Substitutions in a minibinder against an RNase III domain-containing protein

The target is an RNase III domain-containing protein from Hortaea werneckii: MAAPLEEERRFIERVTGYRFRSVDLLQEALIAFYHKRMALVGDAVLKIAILDDWYDEGTTIEKGHKLQQKLAENATLQAWARQVDLGPLIVLNAGQVPGNISPRQLSDAVEALILAIWLDSGKELDVIKQVIRTMDLASFVSV

The starting design is a 73-residue minibinder: MDLSGYSGAAIISLAVHDVRRGRADDEVLVQYRAALESAPETERDPEEQRQLFRRFRGLSDEEFIRAVRELAQ

Backbone model:
């Protein structure tokens, strides 16, 4: 029997560059009905990582607002999730029909994963910054 | 895998997911049955999922697998 969640761990490592130390947080992040609580915090973590880089760069406040808004918006996260095919990993609610994943479930899953990585890494902001670079979120922003 | 922190509804969702991915009945029983028997109901879960968990209480192993397979369809 393969180690629990090893396929999921390898998939997440491939698409984010992050290898989970414990699969417990990964498993929670994949369970759809846990997503809303996790996504609330994951959204904040994502934005602070984006803004921390912006602050060090020293560009305009307007650029900072646009960066965190565009990189972290649901549409950007949904585009990334579709490109890497995240949907099959999501544990749907027991009564939910397979293949009926909503766009919001996709973006919430991405933010839940950000929170899970944040916690599993020991709240290392540099890890989140590297995950954002590996995801190449900027390339998924609509013009 | 340690399921001791999960609600009964979460364990059912995991079992359904595994069945959809082709896991055999005996493996699903080994992985989830005992954990479900000891799992709590939690107010944080949506009401529909809590009601689903209550329907799983008292099921035999055969009834559990049938119910999971019906949900997986």
């Amino acid at each position: 029997m393969a180690a629990p969640l090893e396929e999921e761990r390898r998939f997440i490592e491939r698409v984010t560059g992050y290898r989970f130390r414990s699969v417990d947080l990964l498993q929670e992040a994949l369970i759809a009905f846990y997503h809303k609580r996790m996504a609330l915090v994951g959204d904040a973590v994502l934005k602070i990582a984006i803004l921390d880089d912006w602050y060090d760069e020293g560009t305009t406040i307007e650029k900072g607002h646009k960066l965190q808004q565009k990189l972290a918006e649901n549409a950007t996260l949904q585009a990334w999730a579709r490109q890497v095919d995240l949907g099959p990993l999501i544990v749907l609610n027991a009564g939910q029909v397979p293949g009926n994943i909503s766009p919001r479930q996709l973006s919430d899953a991405v933010e839940a994963l950000i929170l899970a990585i944040w916690l599993d890494s020991g709240k290392e902001l540099d890890v989140i910054k590297q995950v954002i670079r590996t995801m190449d979120l900027a390339s998924f922003v609509s013009v | 895998m340690d399921l001791s922190g999960y609600s009964g509804a979460a364990i059912i969702s995991l079992a359904v997911h595994d069945v959809r991915r082709g896991r055999a009945d005996d493996e699903v029983l080994v992985q989830y049955r005992a954990a479900l028997e000891s799992a709590p109901e939690t107010e944080r879960d949506p009401e529909e999922q809590r009601q689903l968990f209550r329907r799983f209480r008292g099921l035999s192993d055969e009834e559990f697998i049938r119910a999971v397979r019906e949900l997986a369809q």

The site on the target combines a helical stretch bearing Glu7 and Glu8, a patch from Gln27 to Tyr34, and a mostly loop segment from Pro88 to Pro98. The binder meets it with its first helix, the loop before that helix, and a loop around its own Asp45.

The structures and the effects of each sequence change are computed, not measured. Each variant is made from and compared with the incumbent, the best design so far, and its substitutions are carried forward only if it does better.

1. Should the M1H/A10R variant bind worse than the incumbent? Yes, it is predicted to bind worse. Binder Met1, at the tip of the opening loop, rests on target Pro4, Leu5 and Gln27, while Ala10 in the first helix lies against target Tyr34. The variant has no reliable pose. Both nonpolar contacts receive polar side chains, and either could be responsible.

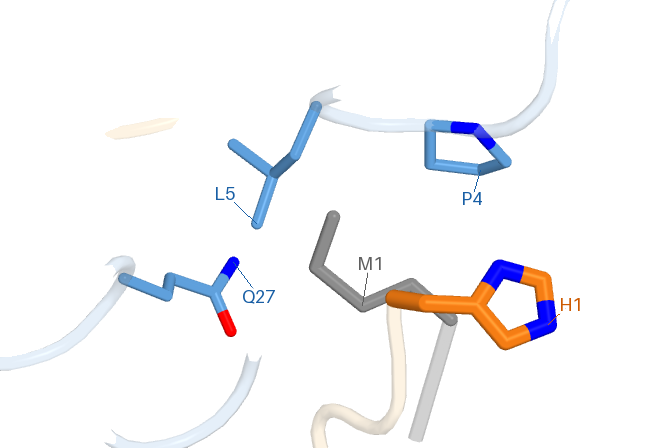
M1H is shown with the old side chain gray, the new one orange, and target Pro4, Leu5 and Gln27 blue. In every panel, a dashed line is a polar contact in that particular model; the description keeps to bonds found in a majority of the models.

2. How does V16A alter the way the binder recognises the target? Predicted recognition is about the same. Val16 in the binder's first helix only grazes target Ala94, and alanine makes no lasting contact. Binder Arg20 loses its hydrogen bond to the target Gln96 backbone, and binder Pro46 leaves target Phe33, at little apparent cost.

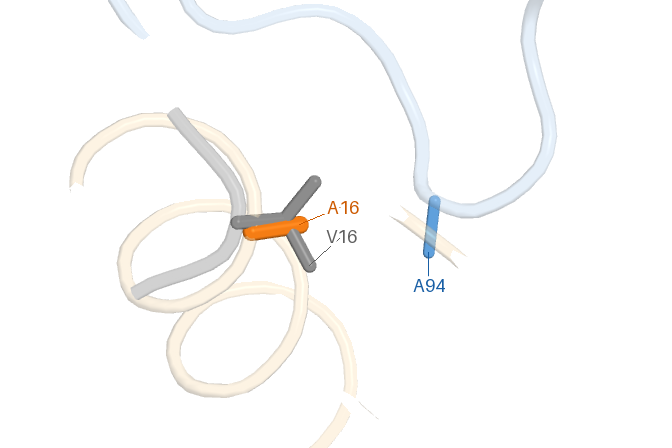
V16A is shown beside target Ala94.

3. Does Y6N/D45I send predicted binding up, down or flat? About flat. Tyr6 in the binder's opening loop hydrogen-bonds to target Gln27 and packs against Gln27, Glu28, Ile31 and Tyr34. The smaller asparagine trades all this for a hydrogen bond to target Tyr34. In the binder's other contact loop, Ile45 lies on target Phe33 as aspartate did. Neither original side chain seems essential here, although the changes could offset each other.

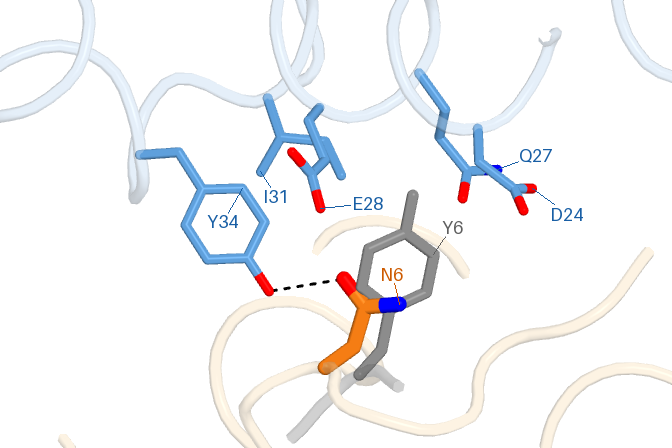
Y6N is shown with target Asp24, Gln27, Glu28, Ile31 and Tyr34.

4. Is the R44I variant expected to bind worse than the incumbent? No, about the same. Binder Arg44, in a loop, sits near the like charge of target Arg37. Isoleucine removes that pairing and packs against Arg37 instead. The lack of a gain suggests that the repulsion is mild.

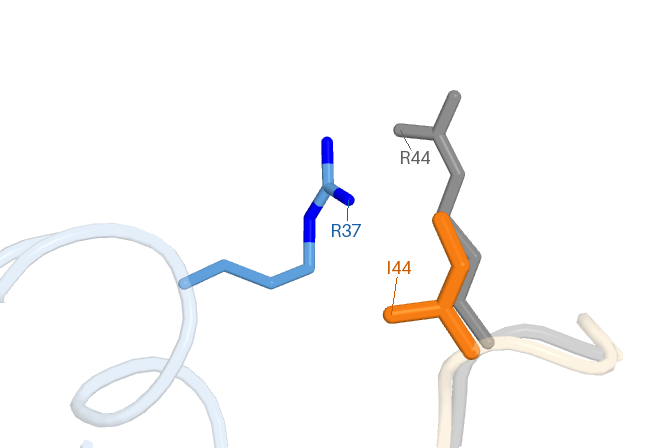
R44I is shown beside target Arg37.

5. What does Y6F/R44F/Q49R do to recognition? Predicted recognition worsens. Binder position 6 loses the hydroxyl available to target Gln27, and position 44 exchanges its charge for a ring. Gln49, in the binder's third helix and just brushing target Phe33, Asn93 and Ala94, becomes longer and positive. No dependable pose emerges, and the three effects cannot be separated.

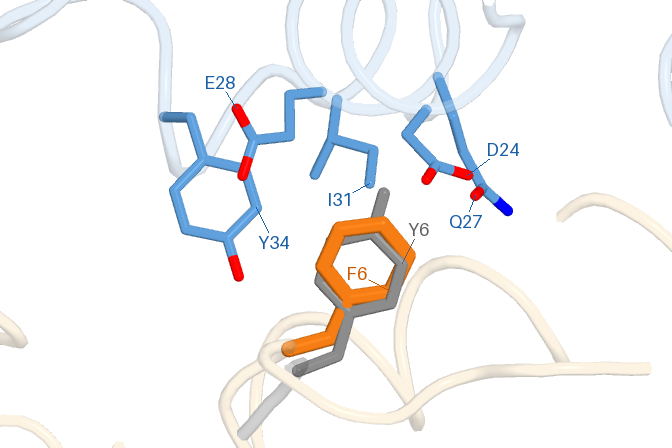
Y6F is shown with target Asp24, Gln27, Glu28, Ile31 and Tyr34.

6. Is predicted binding up, down or flat with L3Y/S13L/L14E? Far down. Leu3 in the binder's opening loop skims target Gln27. In the first helix, Ser13 lies close to target Phe33 and Val91 through Ala94, and Leu14 packs against target Gln27, Ile31 and Val91. The variant finds no convincing pose. Crowding at 13 and a charge against the greasy surface at 14 are both plausible causes.

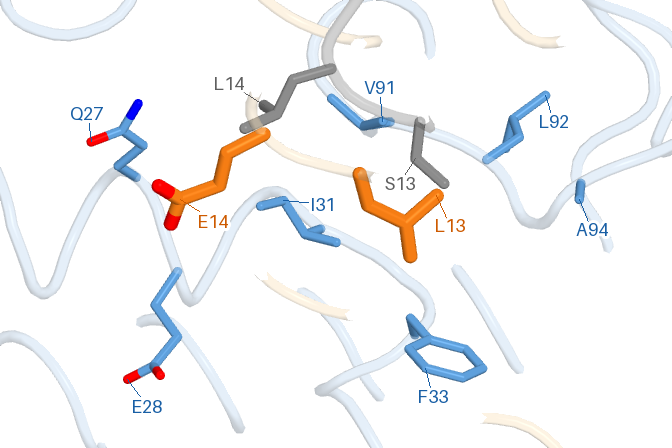
L14E and S13L are shown with target Gln27, Glu28, Ile31, Phe33, Val91, Leu92 and Ala94.

7. Should H17R bind worse than the incumbent? No, the prediction is about level. His17 in the binder's first helix rests on target Val91. Arginine keeps that contact and reaches target Glu8 to form a salt bridge. Hydrogen bonds appear elsewhere, but binder Tyr6 leaves target Tyr34 and binder Leu14 leaves target Ile31, so gains and losses may cancel.

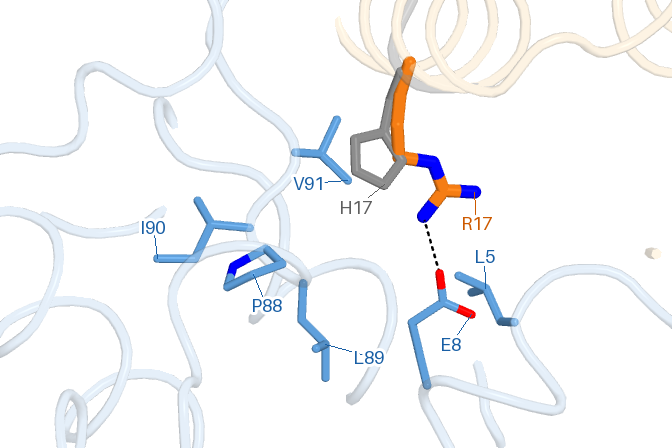
H17R is shown with target Leu5, Glu8, Pro88, Leu89, Ile90 and Val91.

8. How does S13I alter recognition? Predicted recognition worsens greatly, and no trustworthy pose remains. Binder Ser13 makes only light contact with target Phe33 and Val91 through Ala94, yet changing it alone is enough. The likely reason is that the helix runs too close to the target loop to admit a branched side chain. Light contact need not mean spare room.

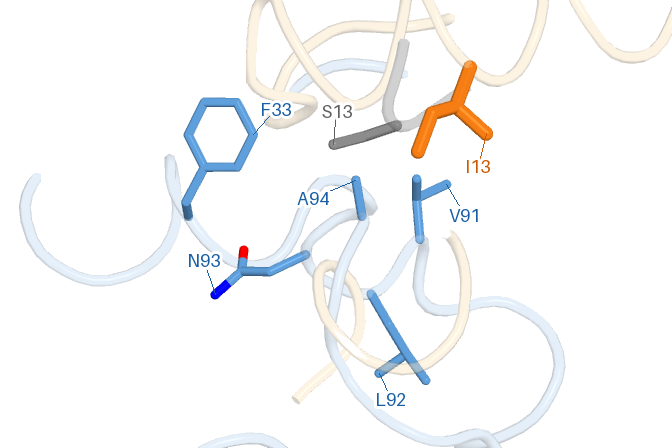
S13I is laid onto the earlier design's pose, with target Phe33, Val91, Leu92, Asn93 and Ala94.

9. Up, down or flat: where does V16W take predicted binding? About flat. Where the binder's valine only brushes target Ala94, tryptophan spreads across target Leu92, Asn93, Ala94 and Gln96. Binder Arg20 loses its hydrogen bond to the target Gln96 backbone. With alanine and tryptophan both tolerated, position 16 appears roomy and of little consequence.

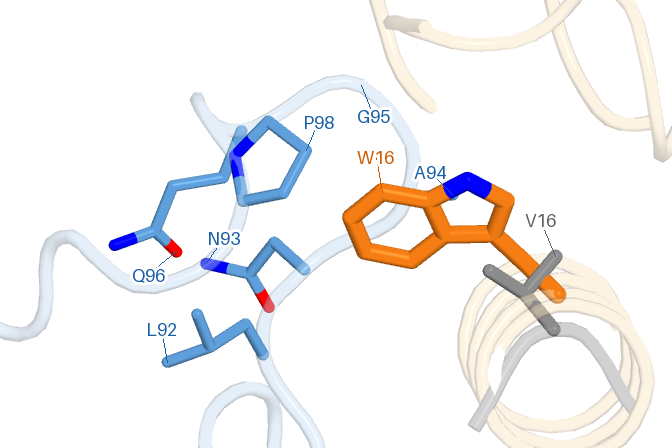
V16W is shown with target Leu92, Asn93, Ala94, Gly95, Gln96 and Pro98.

10. Is D2H/S13A/L71Q expected to bind worse than the incumbent? No, about the same. In the binder's opening loop, Asp2 grazes target Asp24, whereas His2 makes a backbone hydrogen bond to target Gln27. In the fourth helix, Gln71 swaps leucine's light touch on target Ala94 for a hydrogen bond to the Gly95 backbone. Binder Ala13 stays near target Phe33, Val91 and Leu92, consistent with a space that suits small residues.

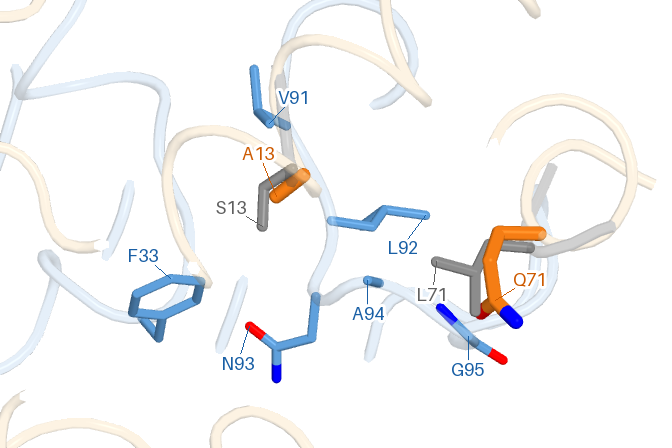
S13A and L71Q are shown with target Phe33, Val91, Leu92, Asn93, Ala94 and Gly95.

11. How does R21Y/V28I/E37D change recognition? Predicted recognition improves greatly, and this variant becomes the incumbent. Arg21 in the binder's first helix gives up salt bridges to target Glu7 and Glu8, while the tyrosine packs on target Pro88 and hydrogen-bonds to its backbone. In the second helix, previously clear of the target at both positions, Ile28 brushes target Met1 and Asp37 makes no lasting contact. Binder Leu14 also gains target Leu5, and binder His17 hydrogen-bonds to target Glu8. Tyr21 has the most direct new contacts, but this variant does not isolate it.

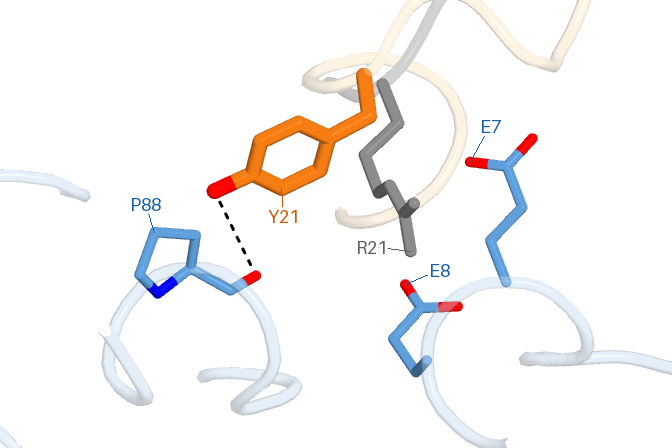
R21Y is shown with target Glu7, Glu8 and Pro88.

12. Does Y6F move predicted binding up, down or flat? Up, and it becomes the incumbent. The binder's ring still packs against target Gln27 and Ile31, while the hydrogen bond to Gln27 disappears with the hydroxyl. A purely nonpolar ring may suit this patch better, since a hydroxyl must shed water to bind. The loss in variant 5 thus probably reflects the accompanying substitutions or the different background.

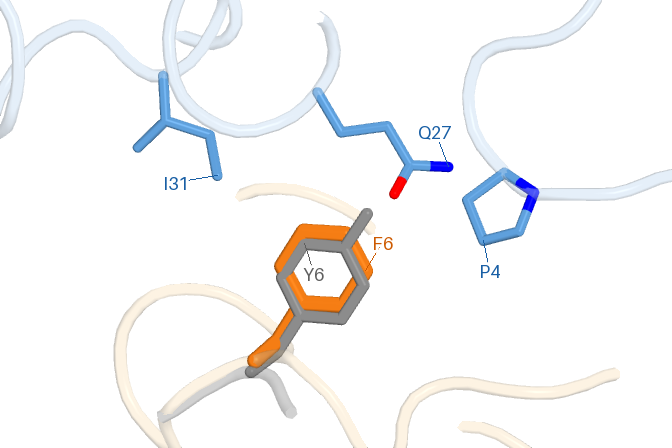
Y6F is shown with target Pro4, Gln27 and Ile31.

13. Should L3I/A9L/P46V bind worse than the incumbent? Yes, it is predicted to be far worse. Binder Leu3 now packs on target Pro4. Ala9 in the first helix grazes target Phe33, and the binder's loop residue Pro46 rests on the same ring. The variant has no reliable pose. Leucine may crowd Phe33, or losing proline may loosen the loop, but no single cause is established.

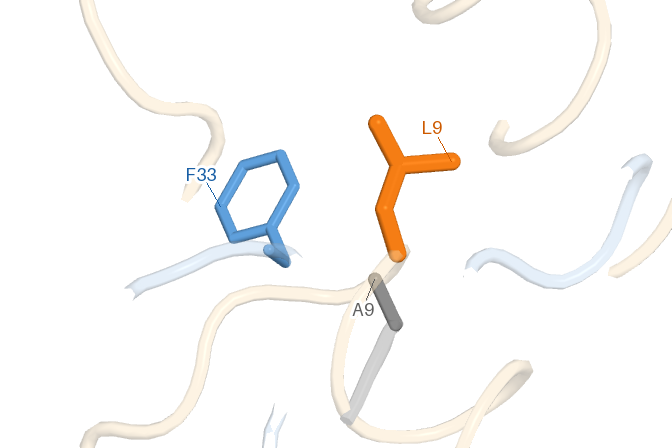
A9L is shown beside target Phe33.

14. How does Y21R alter recognition? Predicted recognition worsens greatly. Binder Arg21 regains salt bridges to target Glu7 and Glu8 but gives up tyrosine's hold on target Pro88. Binder Ser7 and Ser13 lose hydrogen bonds to target Tyr34 and the Leu92 backbone, respectively, and binder Leu14 leaves target Leu5. In this background, tyrosine seems to seat the helix better than the salt bridges do.

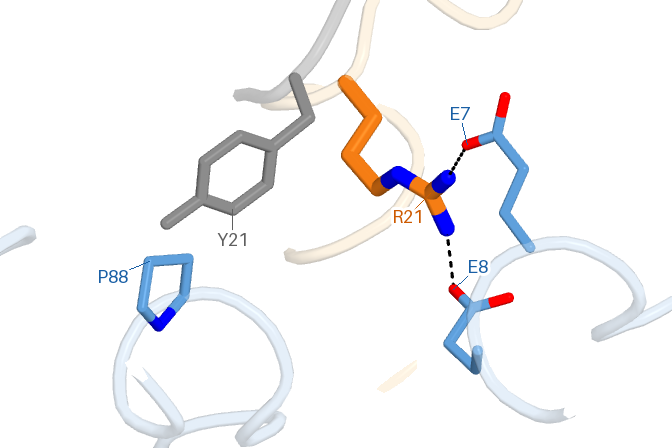
Y21R is shown with target Glu7, Glu8 and Pro88.

15. Is predicted binding up, down or flat for D18A/Y21R? Up, and this variant takes over as incumbent. Binder Arg21 exchanges the contacts with target Pro88 for a salt bridge to Glu8, and binder Arg23 gains a hydrogen bond to the target Pro4 backbone. Position 18, in the first helix, has no lasting target contact as either residue, yet D18A is the only difference from variant 14. Perhaps Asp18 competes for the binder's arginines or repels the target's glutamates. Alanine also favors helix formation.

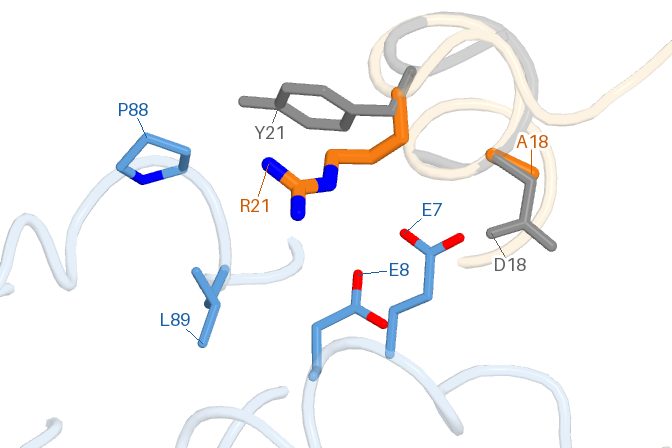
Y21R and D18A are shown with target Glu7, Glu8, Pro88 and Leu89.

16. Is Q49K expected to bind worse than the incumbent? Yes, far worse. Gln49 in the binder's third helix now packs against target Phe33 and Asn93, and lysine keeps only Phe33. Binder Phe6, Ser7 and Ala10 gain contacts with target Tyr34, while Leu3 and Phe6 leave target Pro4 and Ser13 loses its bond to the target Leu92 backbone. A long, charged side chain here apparently shifts the binder out of its preferred seat.

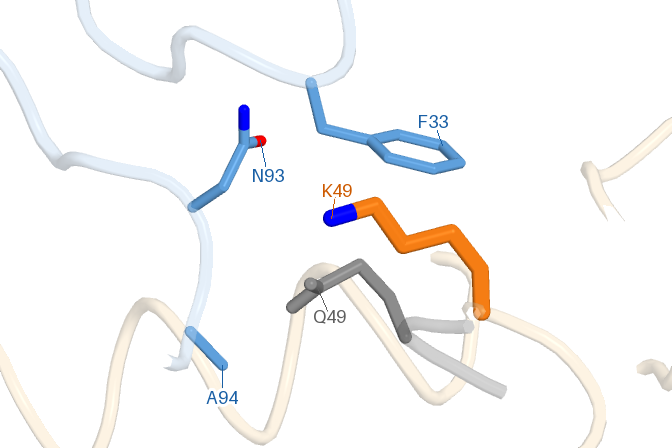
Q49K is shown with target Phe33, Asn93 and Ala94.

17. What does S13D/R44F do to recognition? Predicted recognition worsens greatly, leaving no dependable pose. In the incumbent, binder Ser13 hydrogen-bonds to the backbone of target Leu92 and Ala94, while binder Arg44 forms a salt bridge with target Glu28 and packs on Tyr34. Aspartate would bring charge into a tight space, and phenylalanine cannot form the salt bridge. Either could explain the loss.

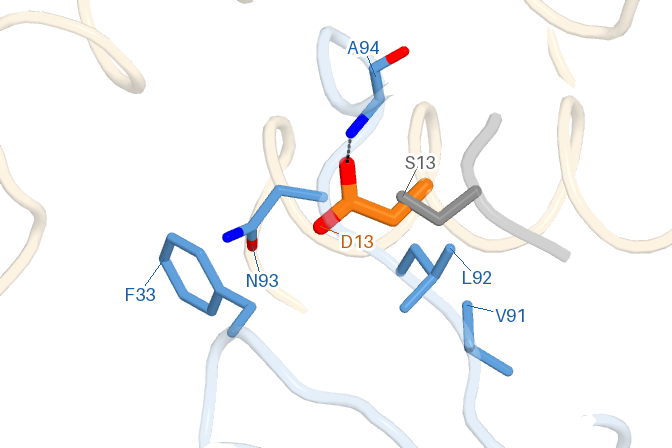
S13D is shown with target Phe33, Val91, Leu92, Asn93 and Ala94.

18. Does R44Y/D45N send predicted binding up, down or flat? Far down. Binder Tyr44 packs on target Arg37 in place of arginine's contacts with Glu28 and Tyr34. Binder Asn45 stays on target Phe33 but lacks aspartate's hydrogen bond to Tyr34. Binder Arg23 and Gln49 also lose contacts. These loop positions tolerate isoleucine in the starting design, so their charges may matter only once they have suitable partners.

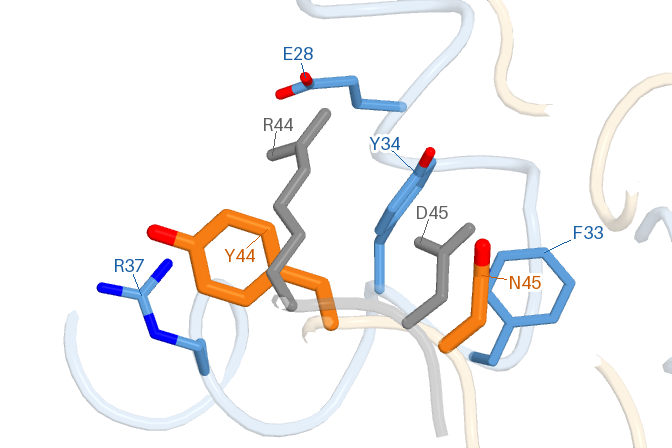
D45N and R44Y are shown with target Glu28, Phe33, Tyr34 and Arg37.

19. Should A10G/L52R/L71Y bind worse than the incumbent? Yes, it is predicted to be far worse. Binder Ala10 lightly touches target Ile31, Phe33 and Tyr34. Leu52 in the third helix grazes target Ala94, and Leu71 in the fourth packs on it. No convincing pose forms. Glycine may weaken the first helix, or the larger side chains may crowd the target loop, but their shares are unknown.

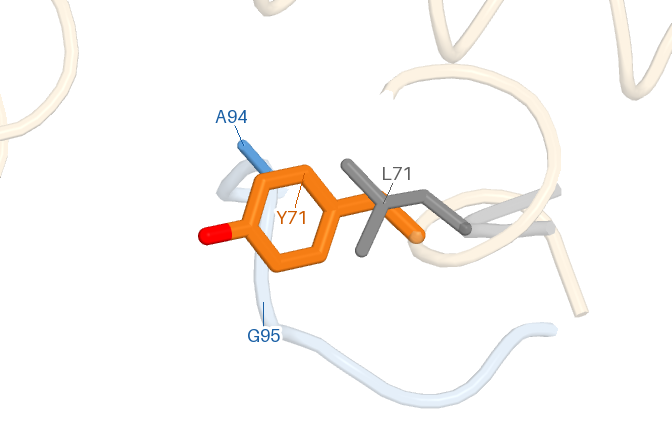
L71Y is shown with target Ala94 and Gly95.

The best design overall is variant 15, predicted to bind far better than the start and with a confidently modelled interface. It carries Y6F/D18A/V28I/E37D, with Arg21 restored: MDLSGFSGAAIISLAVHAVRRGRADDEILVQYRAALDSAPETERDPEEQRQLFRRFRGLSDEEFIRAVRELAQ

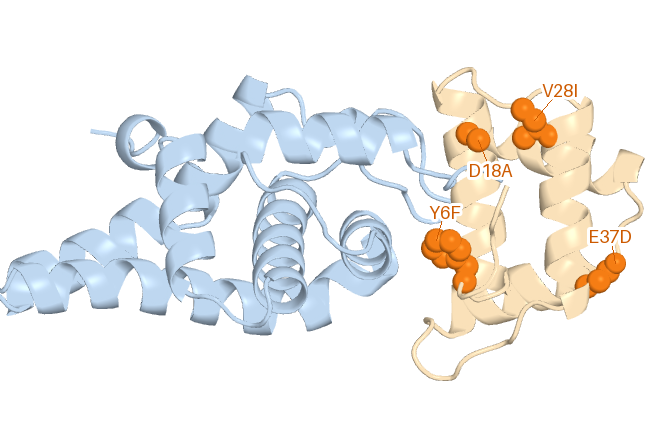
The final complex is shown with the target pale blue, the binder pale orange, and side chains that differ from the start as orange spheres.

The predictions favor a binder whose first helix lies close along the target loop from Val91 to Ala94. Binder position 13 should be small, with serine able to bond to the target backbone. The favored nonpolar contacts come from binder Phe6 on target Pro4, Gln27 and Ile31, and binder Leu14 on target Leu5 and Val91.

Target Glu7 and Glu8 are met by binder His17, Arg21 and Arg23. Arginine at 21 is favored when position 18 is alanine, whereas tyrosine does better when Asp18 remains. Around target Glu28, Phe33 and Tyr34, the best design keeps binder Arg44, Asp45, Pro46 and a neutral Gln49.

The clearest things to avoid, according to the predictions, are bulk at binder position 13, lysine at 49, and Asp18 together with Arg21. Charge at 13 or 14 and aromatic rings at 44 are also suspect, although they appear only alongside other substitutions.